Substitutions in a minibinder against a STAS domain protein

The target is a STAS domain-containing protein from an Anaerolineae bacterium.

Target sequence: MTDPVPTIEVKRLERCDLFILHGRIDSSKAPEVEAAFKSVTDQGRFRFVLDMSDVAFVSSAFLRVLMTNHKLAKRFNRGNVYLAAMSPKIVDVLELAGILEMFQIFDSATDAVGAC

Starting minibinder sequence: SRRRRRRRLRRMARAISRLVRALEAAIDNLTDEESFRRILRGMEFLSDLFYDFVRDVFDDPDDDYDDEEFNALLDDYFDLVDRVQALIAARSQ

A model of the two together, with the target as the first chain:
């Protein structure tokens, strides 16, 4: 049996933290996502790049975590939340929710990291 | 002023909460295509109001809006978003 692919991986980079997300990010996965953000913010780091190239679905639980950390990033250290490589379906969810325009959107995680 | 901004933000939050509940009720009572289109138009209006609210909270130089209230509103709002997504998906097959 191979190890499962984690919902979220965190890589510390020089100017930001890269969050690599996988699969269906439903409500059962929200604690994992929250914990990943907390592990970074507890160290006073507030620049996030989310690589969503392998994300098939997001639920309201994910959007809540995203917005909570977006607010925190705006509050401290001129932080930001950059979203990268979203499929059209995920873009539509953010648009339906009215929050798409709140974020800088990039075609690739490489471009988003370069903007940090 | 600071006090005036805080009162405006709380008024917006209450309006959002009322609209969330109204749209949830409309979804519960959905019977035909016309009512479905009304729900979508209502969601569009609500999402614009939600965007304005969040922008104003984020840009508040005094950072006065209570985090617990903000997060509670997000929970309610995004639960509605899930329901509207499901409704759209079901009708698109």
């Amino acid at each position: 049996m191979t190890d499962p692919v984690p919902t979220i991986e965190v890589k510390r980079l020089e100017r930001c933290d890269l969050f690599i997300l996988h699969g269906r990010i439903d409500s059962s996965k929200a604690p994992e996502v929250e914990a990943a953000f907390k592990s970074v913010t507890d160290q006073g780091r507030f620049r996030f790049v989310l690589d969503m190239s392998d994300v098939a679905f997001v639920s309201s639980a994910f959007l809540r975590v995203l917005m909570t950390n977006h607010k925190l990033a705006k509050r401290f250290n001129r932080g930001n939340v950059y979203l990268a490589a979203m499929s059209p379906k995920i873009v539509d969810v953010l648009e339906l929710a009215g929050i798409l325009e709140m974020f800088q959107i990039f075609d690739s995680a490489t471009d988003a990291v370069g903007a940090c | 002023s600071r006090r005036r901004r805080r009162r405006r933000l709380r008024r917006m939050a209450r309006a959002i909460s009322r609209l969330v509940r109204a749209l949830e009720a409309a979804i519960d009572n959905l019977t035909d295509e016309e009512s479905f289109r009304r729900i979508l138009r209502g969601m569009e209006f609500l999402s614009d109001l939600f965007y304005d609210f969040v922008r104003d909270v984020f840009d508040d130089p005094d950072d006065d809006y209570d985090d617990e209230e903000f997060n509670a509103l997000l929970d309610d709002y995004f639960d509605l978003v899930d329901r509207v997504q499901a409704l759209i998906a079901a009708r698109s097959q």

All structures here are computed, and every effect on binding is inferred from those models rather than measured.

The first trial makes the substitution F78Y in helix 3 of the binder, and the result is expected to be a much weaker binder than the starting design. Phe78 rests against the target's Ser60, Leu63, Arg64, Met67, Ala97 and Ile99. Tyrosine keeps the contacts with Ser60, Leu63 and Arg64 but loses the nonpolar Met67, Ala97 and Ile99, and the binder's Ile88 also leaves target Leu96. The likely reason is that the added hydroxyl needs both room and a hydrogen-bonding partner, which this largely hydrophobic site supplies poorly. The starting design remains the current lead.

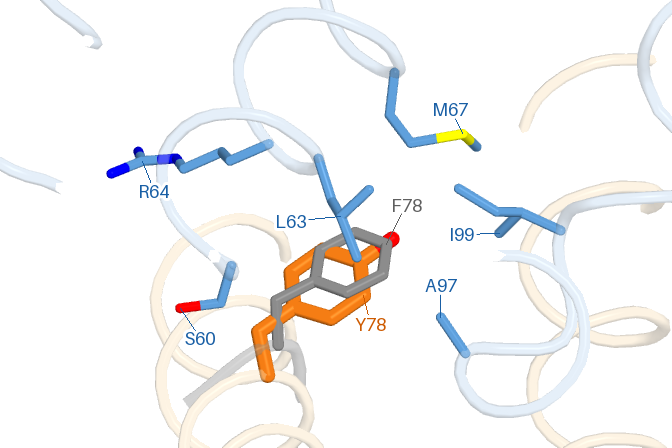
F78Y, with the old side chain in gray, the new one in orange and target residues in blue, including Leu63, Met67, Ala97 and Ile99. Each close-up shows one of several predicted models, with close polar atoms joined by dashes; some don't hold up in repeat predictions, and the text doesn't count them.

Trial 2 combines Y51W, D63E and V84I, and it is expected to bind much more weakly than the current lead. In helix 2, Trp51 lies against target Glu101 and Met102 as tyrosine did, and in helix 3, Ile84 still meets target Leu96. The loop residue Asp63 had salt bridges to target Lys71 and Arg75, whereas glutamate only grazes Arg75. The binder's Phe58, Asp82 and Ile88 also lose packing against target Met67, Ser60 and Leu96, respectively. Each new side chain is larger than the old one and might disturb the fit, but none can be singled out.

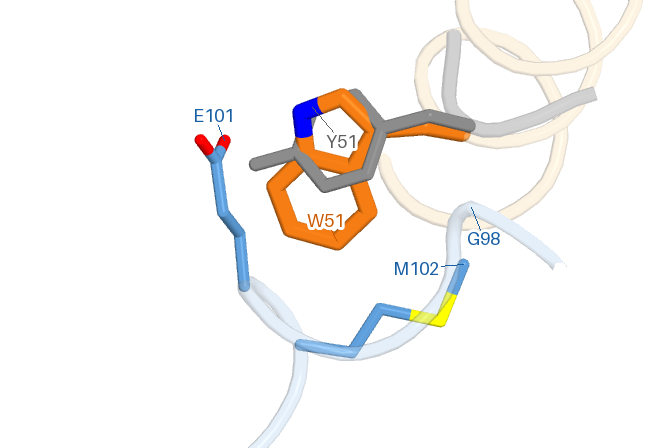
Y51W beside target Gly98, Glu101 and Met102.

With F50L alone, trial 3 is predicted to give a weaker binder. Phe50, in helix 2, sits against target Ile99, while leucine makes only glancing contact with Ile99 and Ala97. The binder's Asp63 gains packing against target Arg75, and Ile88 again loses target Leu96. Both side chains at position 50 are hydrophobic, so the ring's greater reach and surface probably matter here. Phe50 stays.

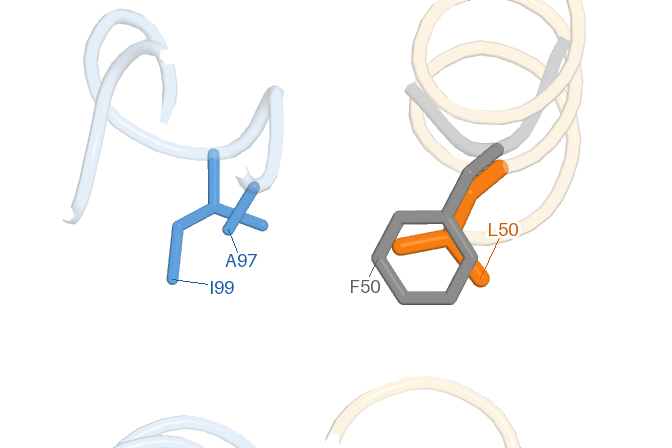
F50L near target Ala97 and Ile99.

Trial 4 introduces S47N, Q85F and I88W, and weaker binding is the expected result. Asn47 settles against target Gly98, which serine only brushed. In helix 3, Phe85 keeps the glutamine's contact with target Leu96 but not with Val93, and Trp88 has no lasting contact where isoleucine met Leu96. Other contacts shift too: the binder's Phe50 trades target Ile99 for Met102, Phe58 loses Met67, and Phe78 loses Ala97. A new backbone hydrogen bond between binder Tyr65 and target Lys71 does not make up the difference. The bulky rings may unsettle the helices on the target, although their effect cannot be separated from that of Asn47.

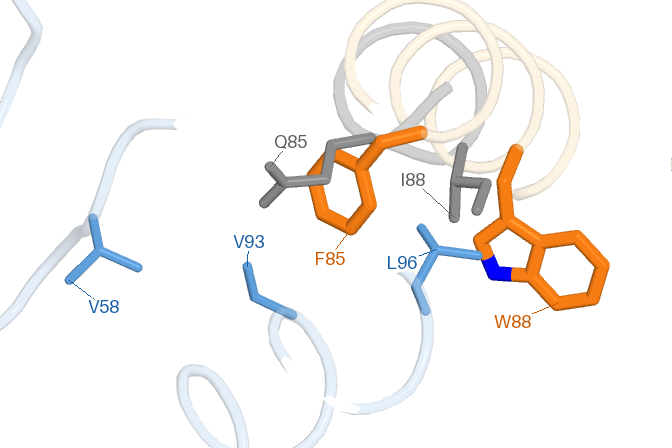
Q85F and I88W with target Val58, Val93 and Leu96.

In trial 5, S47A, D67E and Q85V together leave the expected binding about the same. Alanine, like serine, sits at the fringe of target Leu96, Ala97 and Gly98. Glu67, in helix 3, gives up the salt bridges that Asp67 made with target Lys71 and Arg75, and Val85 only skims target Val93 and Leu96, where glutamine packed. The binder's Asp63 gains packing against Arg75. The lost contacts may contribute little, or the effects may offset one another. The current lead is kept.

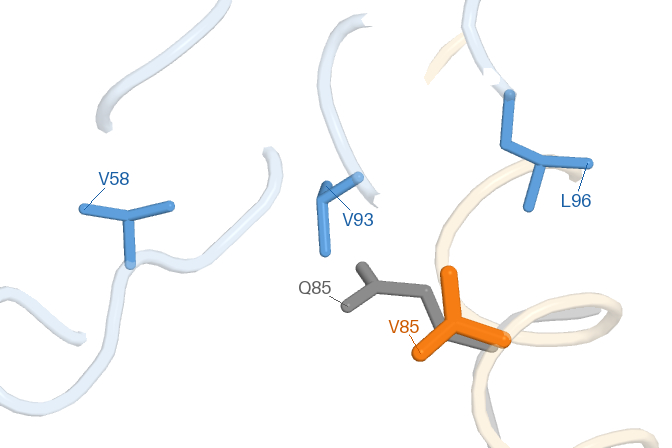
Q85V alongside target Val58, Val93 and Leu96.

Trial 6 joins D59Y, D67E and D79N, giving what is expected to be a weaker binder. At position 59 in helix 2, neither side chain does more than graze target Lys74. Glu67 again lacks the aspartate's salt bridges, and Asn79 replaces a salt bridge to target Arg64 with a hydrogen bond to target Ser60. D59Y and D79N each remove a negative charge near a basic part of the target, a plausible cost, though the trial isolates neither. None of these substitutions is carried forward.

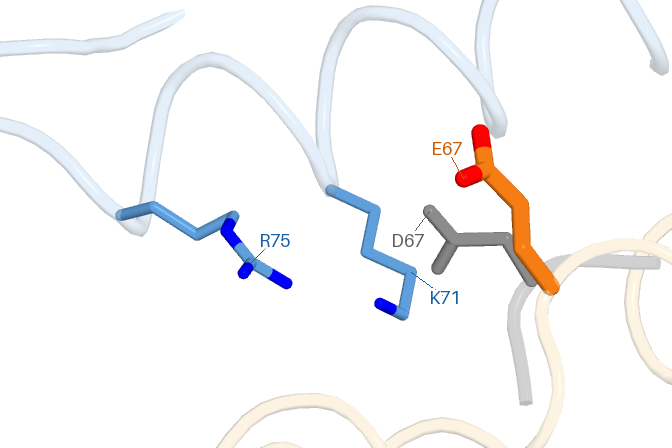
D67E with target Lys71 and Arg75.

Trial 7 makes M43Q, V54L and R55K, all in helix 2, and this design is expected to be a stronger binder. Met43 hardly reached target Leu96, whereas Gln43 packs against it and forms a hydrogen bond to its backbone, something methionine's side chain is ill equipped to do. Leu54 keeps the valine's contacts with target Met67 and Met102 while offering a larger nonpolar surface. Lys55 lies against Met102, where arginine had no consistent partner. The binder's Phe58 now reaches Met102 as well, and Asp63 packs against target Arg75. The new hydrogen bond and the fuller cover of Met102 could both help, so the credit belongs to the group. This design becomes the current lead, and later trials carry all three substitutions.

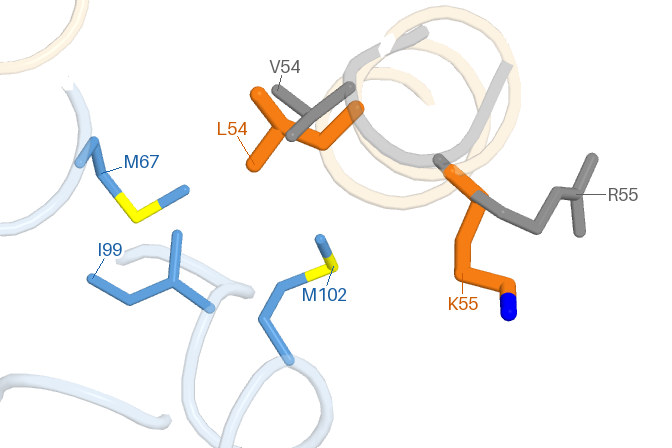
V54L and R55K next to target Met67, Ile99 and Met102.

Trial 8 tests D67E by itself, and the expected binding is essentially unchanged. The salt bridges to target Lys71 and Arg75 disappear once more, now with no other substitution to compensate. Salt bridges open to water often contribute little, and glutamate preserves the negative charge, which may explain the tolerance. This also suggests that D67E was not the main cost in trial 6. The current lead keeps Asp67.

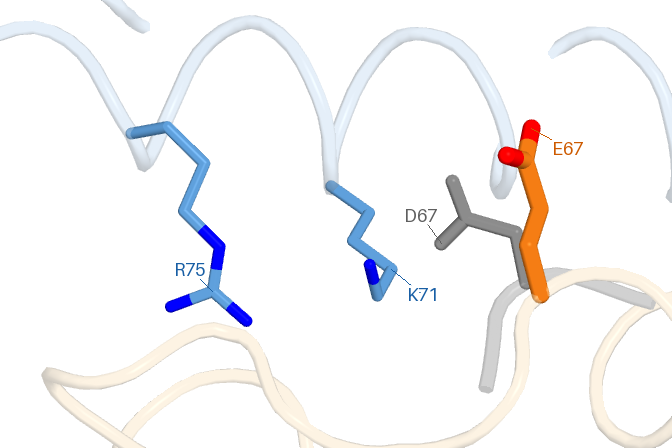
D67E, made alone, near target Lys71 and Arg75.

Q85V, the only substitution in trial 9, is expected to make the binder neither stronger nor weaker. In the current lead Gln85 packs against target Val93, while the shorter valine has just a light touch on Val93 and Leu96. The binder's Val81 and Ile88 also lose their packing against Leu96. This end of helix 3 therefore seems forgiving, and the loss of the Ile88 contact is unlikely by itself to explain the earlier setbacks. Gln85 is retained.

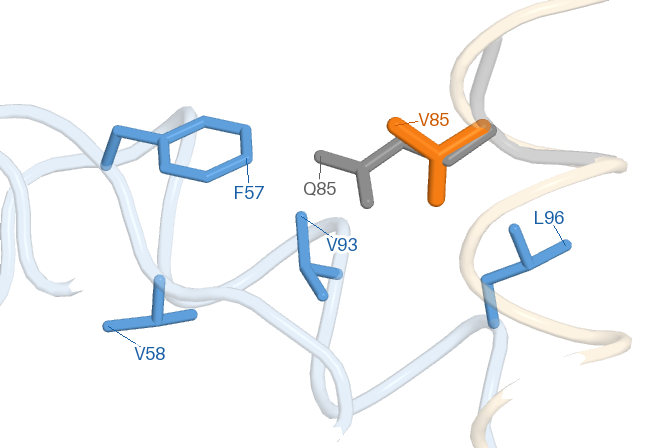
Q85V among target Phe57, Val58, Val93 and Leu96.

Trial 10 makes D82E in helix 3, and the outcome is a predicted gain in binding strength. Asp82 packs against target Ser60 and forms hydrogen bonds with both its side chain and its backbone, and Glu82 does the same. The contacts thus do not explain the gain. Glutamate generally suits a helix better than aspartate, which is one possible contribution. The design with Glu82 is now the current lead.

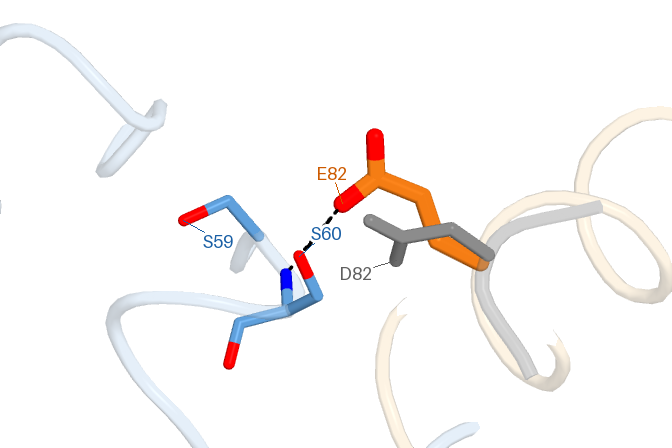
D82E beside target Ser59 and Ser60.

For D66P in trial 11, binding is expected to match that of the current lead. Position 66 lies in the loop just before helix 3, and neither residue makes a persistent contact with the target. Proline restricts the backbone, but the loop appears to accept it without benefit, and Asp66 stays.

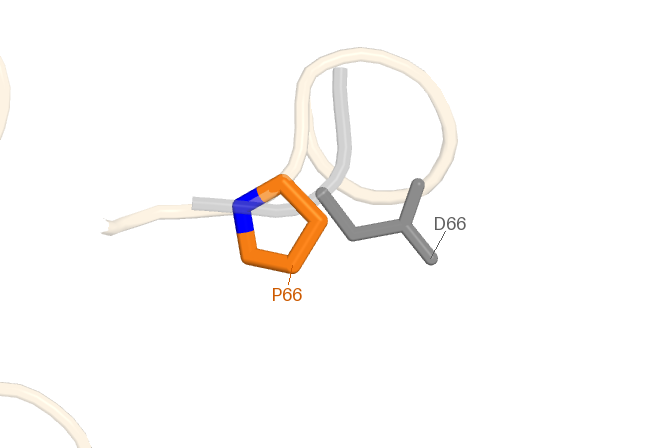
D66P, with no target residue close enough to be drawn.

Trial 12 brings together T31P, E44K and S47A, with no appreciable change in predicted binding. Position 31, in a loop, and position 44, in helix 2, have no regular target partner before or after. Ala47 remains at the edge of target Leu96, Ala97 and Gly98. Even a charge reversal seems to be tolerated when the side chain does not engage the target. The current lead stands.

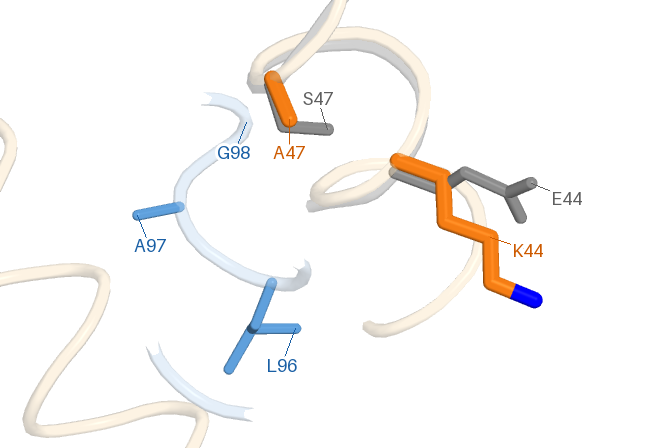
S47A and E44K in the vicinity of target Leu96, Ala97 and Gly98.

Trial 13 isolates S47A, and the design is expected to bind about as well as the current lead. Serine and alanine both make only marginal contact with target Leu96, Ala97 and Gly98, so the serine hydroxyl appears to add little to this interface. Ser47 is left in place.

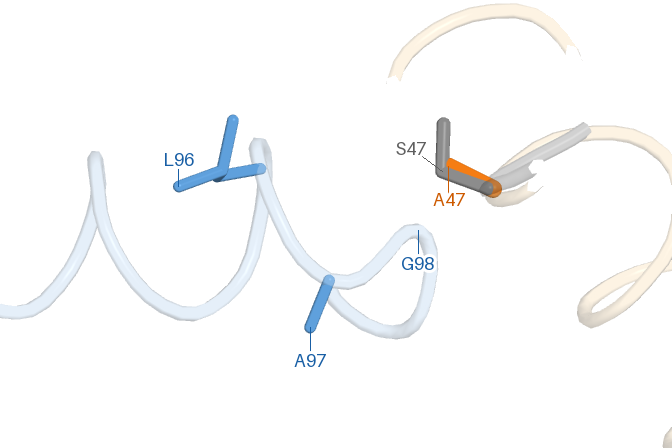
S47A on its own, near target Leu96, Ala97 and Gly98.

Trial 14 makes Y77W in helix 3, and a much weaker binder is expected. Like tyrosine, tryptophan packs against target Ala97 and forms a hydrogen bond to its backbone, so the differences lie elsewhere. The binder's Phe50 loses target Ile99, Leu54 loses Met67, and Gln85 loses Val93, while Ser47 gains hydrogen bonds to the backbone of target Leu96 and Gly98. The larger ring probably shifts the way the binder sits, at a cost in packing that the new hydrogen bonds do not repay. A substitution can keep its own contacts and still disrupt those of its neighbors. Tyr77 is kept.

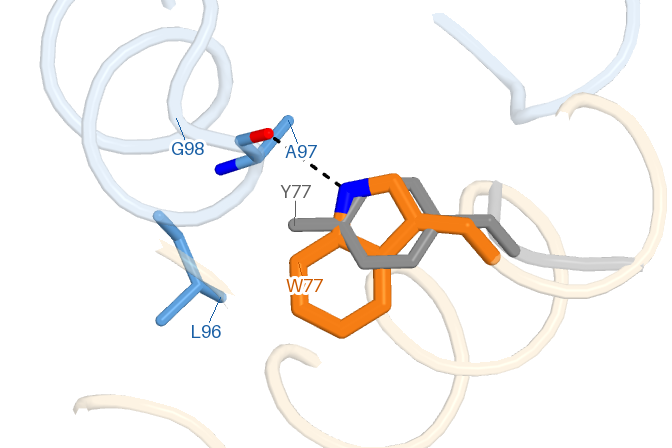
Y77W with target Leu96, Ala97 and Gly98.

L30V, in trial 15, leaves the expected binding where it was. This loop position has no sustained contact with the target as either leucine or valine, so trimming the side chain changes nothing evident at the interface. The current lead keeps Leu30.

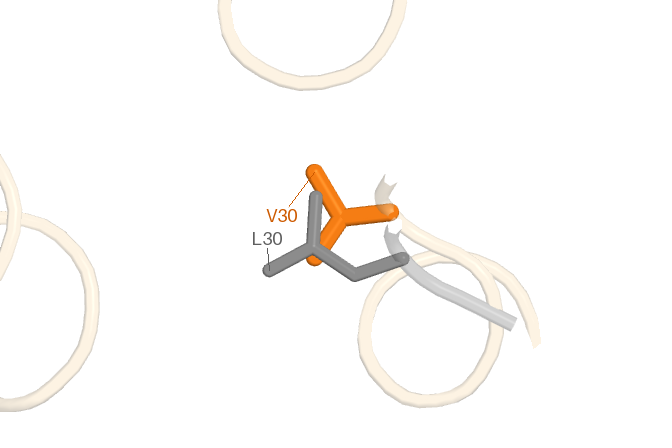
L30V, which has no target residue near enough to show.

Trial 16 makes Q85A, and predicted binding again holds level. Alanine gives up the glutamine's packing against target Val93 and only brushes Leu96. Together with the valine result, this suggests that position 85 does not need a long or polar side chain. The substitution is not adopted.

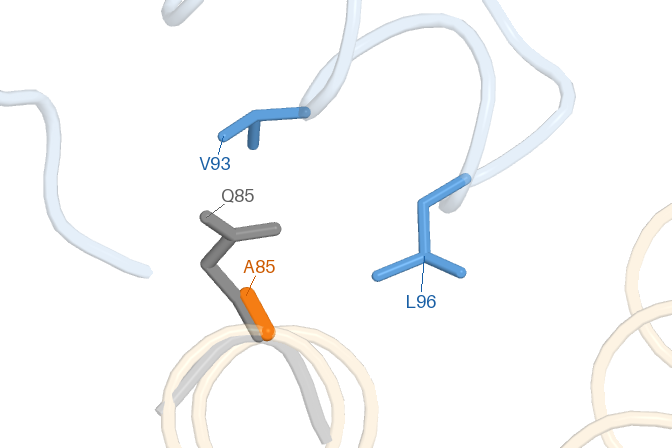
Q85A near target Val93 and Leu96.

With F58I, trial 17 is expected to be a binder of similar strength to the current lead. Phe58, in helix 2, touches target Met67, His70, Lys71, Lys74 and Met102. Isoleucine loses Met67 and His70 but keeps the others. A nonpolar side chain against Met102 and the carbon chains of the lysines may be enough, with no need for an aromatic ring. Phe58 remains.

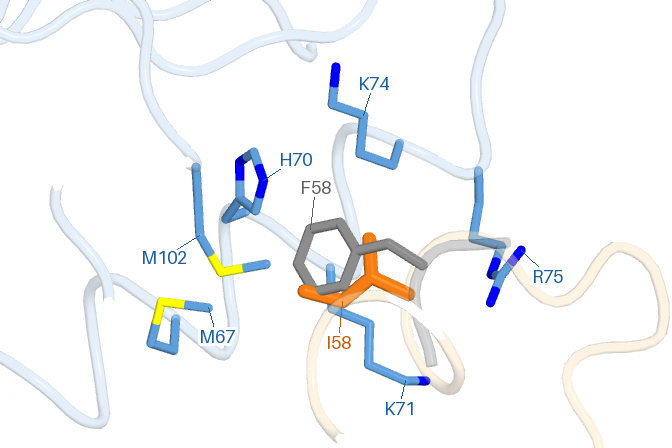
F58I surrounded by target Met67, His70, Lys71, Lys74, Arg75 and Met102.

Trial 18 makes E82S, and little or no change in binding is expected. Serine loses the glutamate's hydrogen bonds and packing with target Ser60 and hardly reaches that residue. Those bonds therefore seem dispensable. The gain in trial 10 may owe more to removing aspartate than to anything particular about glutamate, though the contacts do not settle the matter. Glu82 is retained.

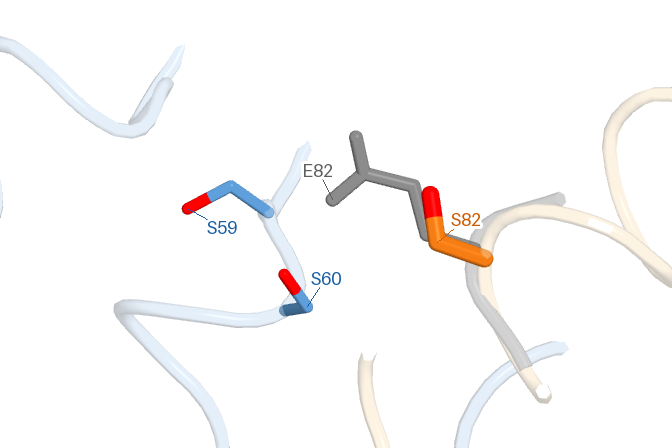
E82S beside target Ser59 and Ser60.

The best design overall is the one from trial 10, carrying M43Q, V54L, R55K and D82E. It is expected to be a much stronger binder than the starting design, and its interface is modelled with confidence.

Final minibinder sequence: SRRRRRRRLRRMARAISRLVRALEAAIDNLTDEESFRRILRGQEFLSDLFYDFLKDVFDDPDDDYDDEEFNALLDDYFDLVERVQALIAARSQ

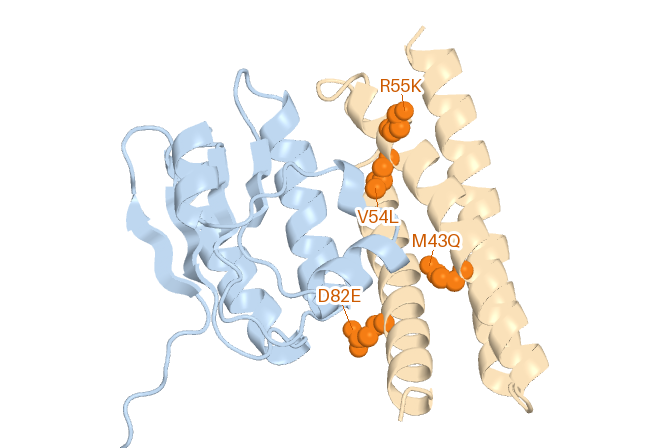
The whole final complex, with the target in pale blue, the binder in pale orange and the side chains that differ from the start as orange spheres.

Against this target, the predictions favor closely fitted side chains from helices 2 and 3 over the nonpolar surface formed by target Leu63, Met67, Leu96, Ala97, Ile99 and Met102. On the binder, they favor phenylalanine over tyrosine at 78, phenylalanine over leucine at 50, and tyrosine over tryptophan at 77, where the side chain bonds to the backbone of target Ala97. They also favor Gln43, Leu54 and Lys55 as a set, with a backbone hydrogen bond to target Leu96 and nonpolar contact with Met67 and Met102. Binder position 58 accepts either phenylalanine or isoleucine.

Around that core, the preferred design places acidic residues toward the target's basic ones: binder Asp75 pairs with Arg64, Asp67 with Lys71, and Asp62 with Arg75. Exact polar contacts seem less important than the packing, since position 67 accepts glutamate, and at position 82 glutamate is favored over aspartate while serine does about as well as glutamate. Small side chains are tolerated at binder positions 47 and 85, and the loop substitutions at 30, 31 and 66 offer no predicted gain. The models argue most clearly against a hydroxyl on the ring at 78, a larger ring at 77 and a smaller side chain at 50. More tentatively, because these changes came only in groups, they discourage extra bulk at 51, 63, 84, 85 and 88 and the loss of negative charge at 59 and 79.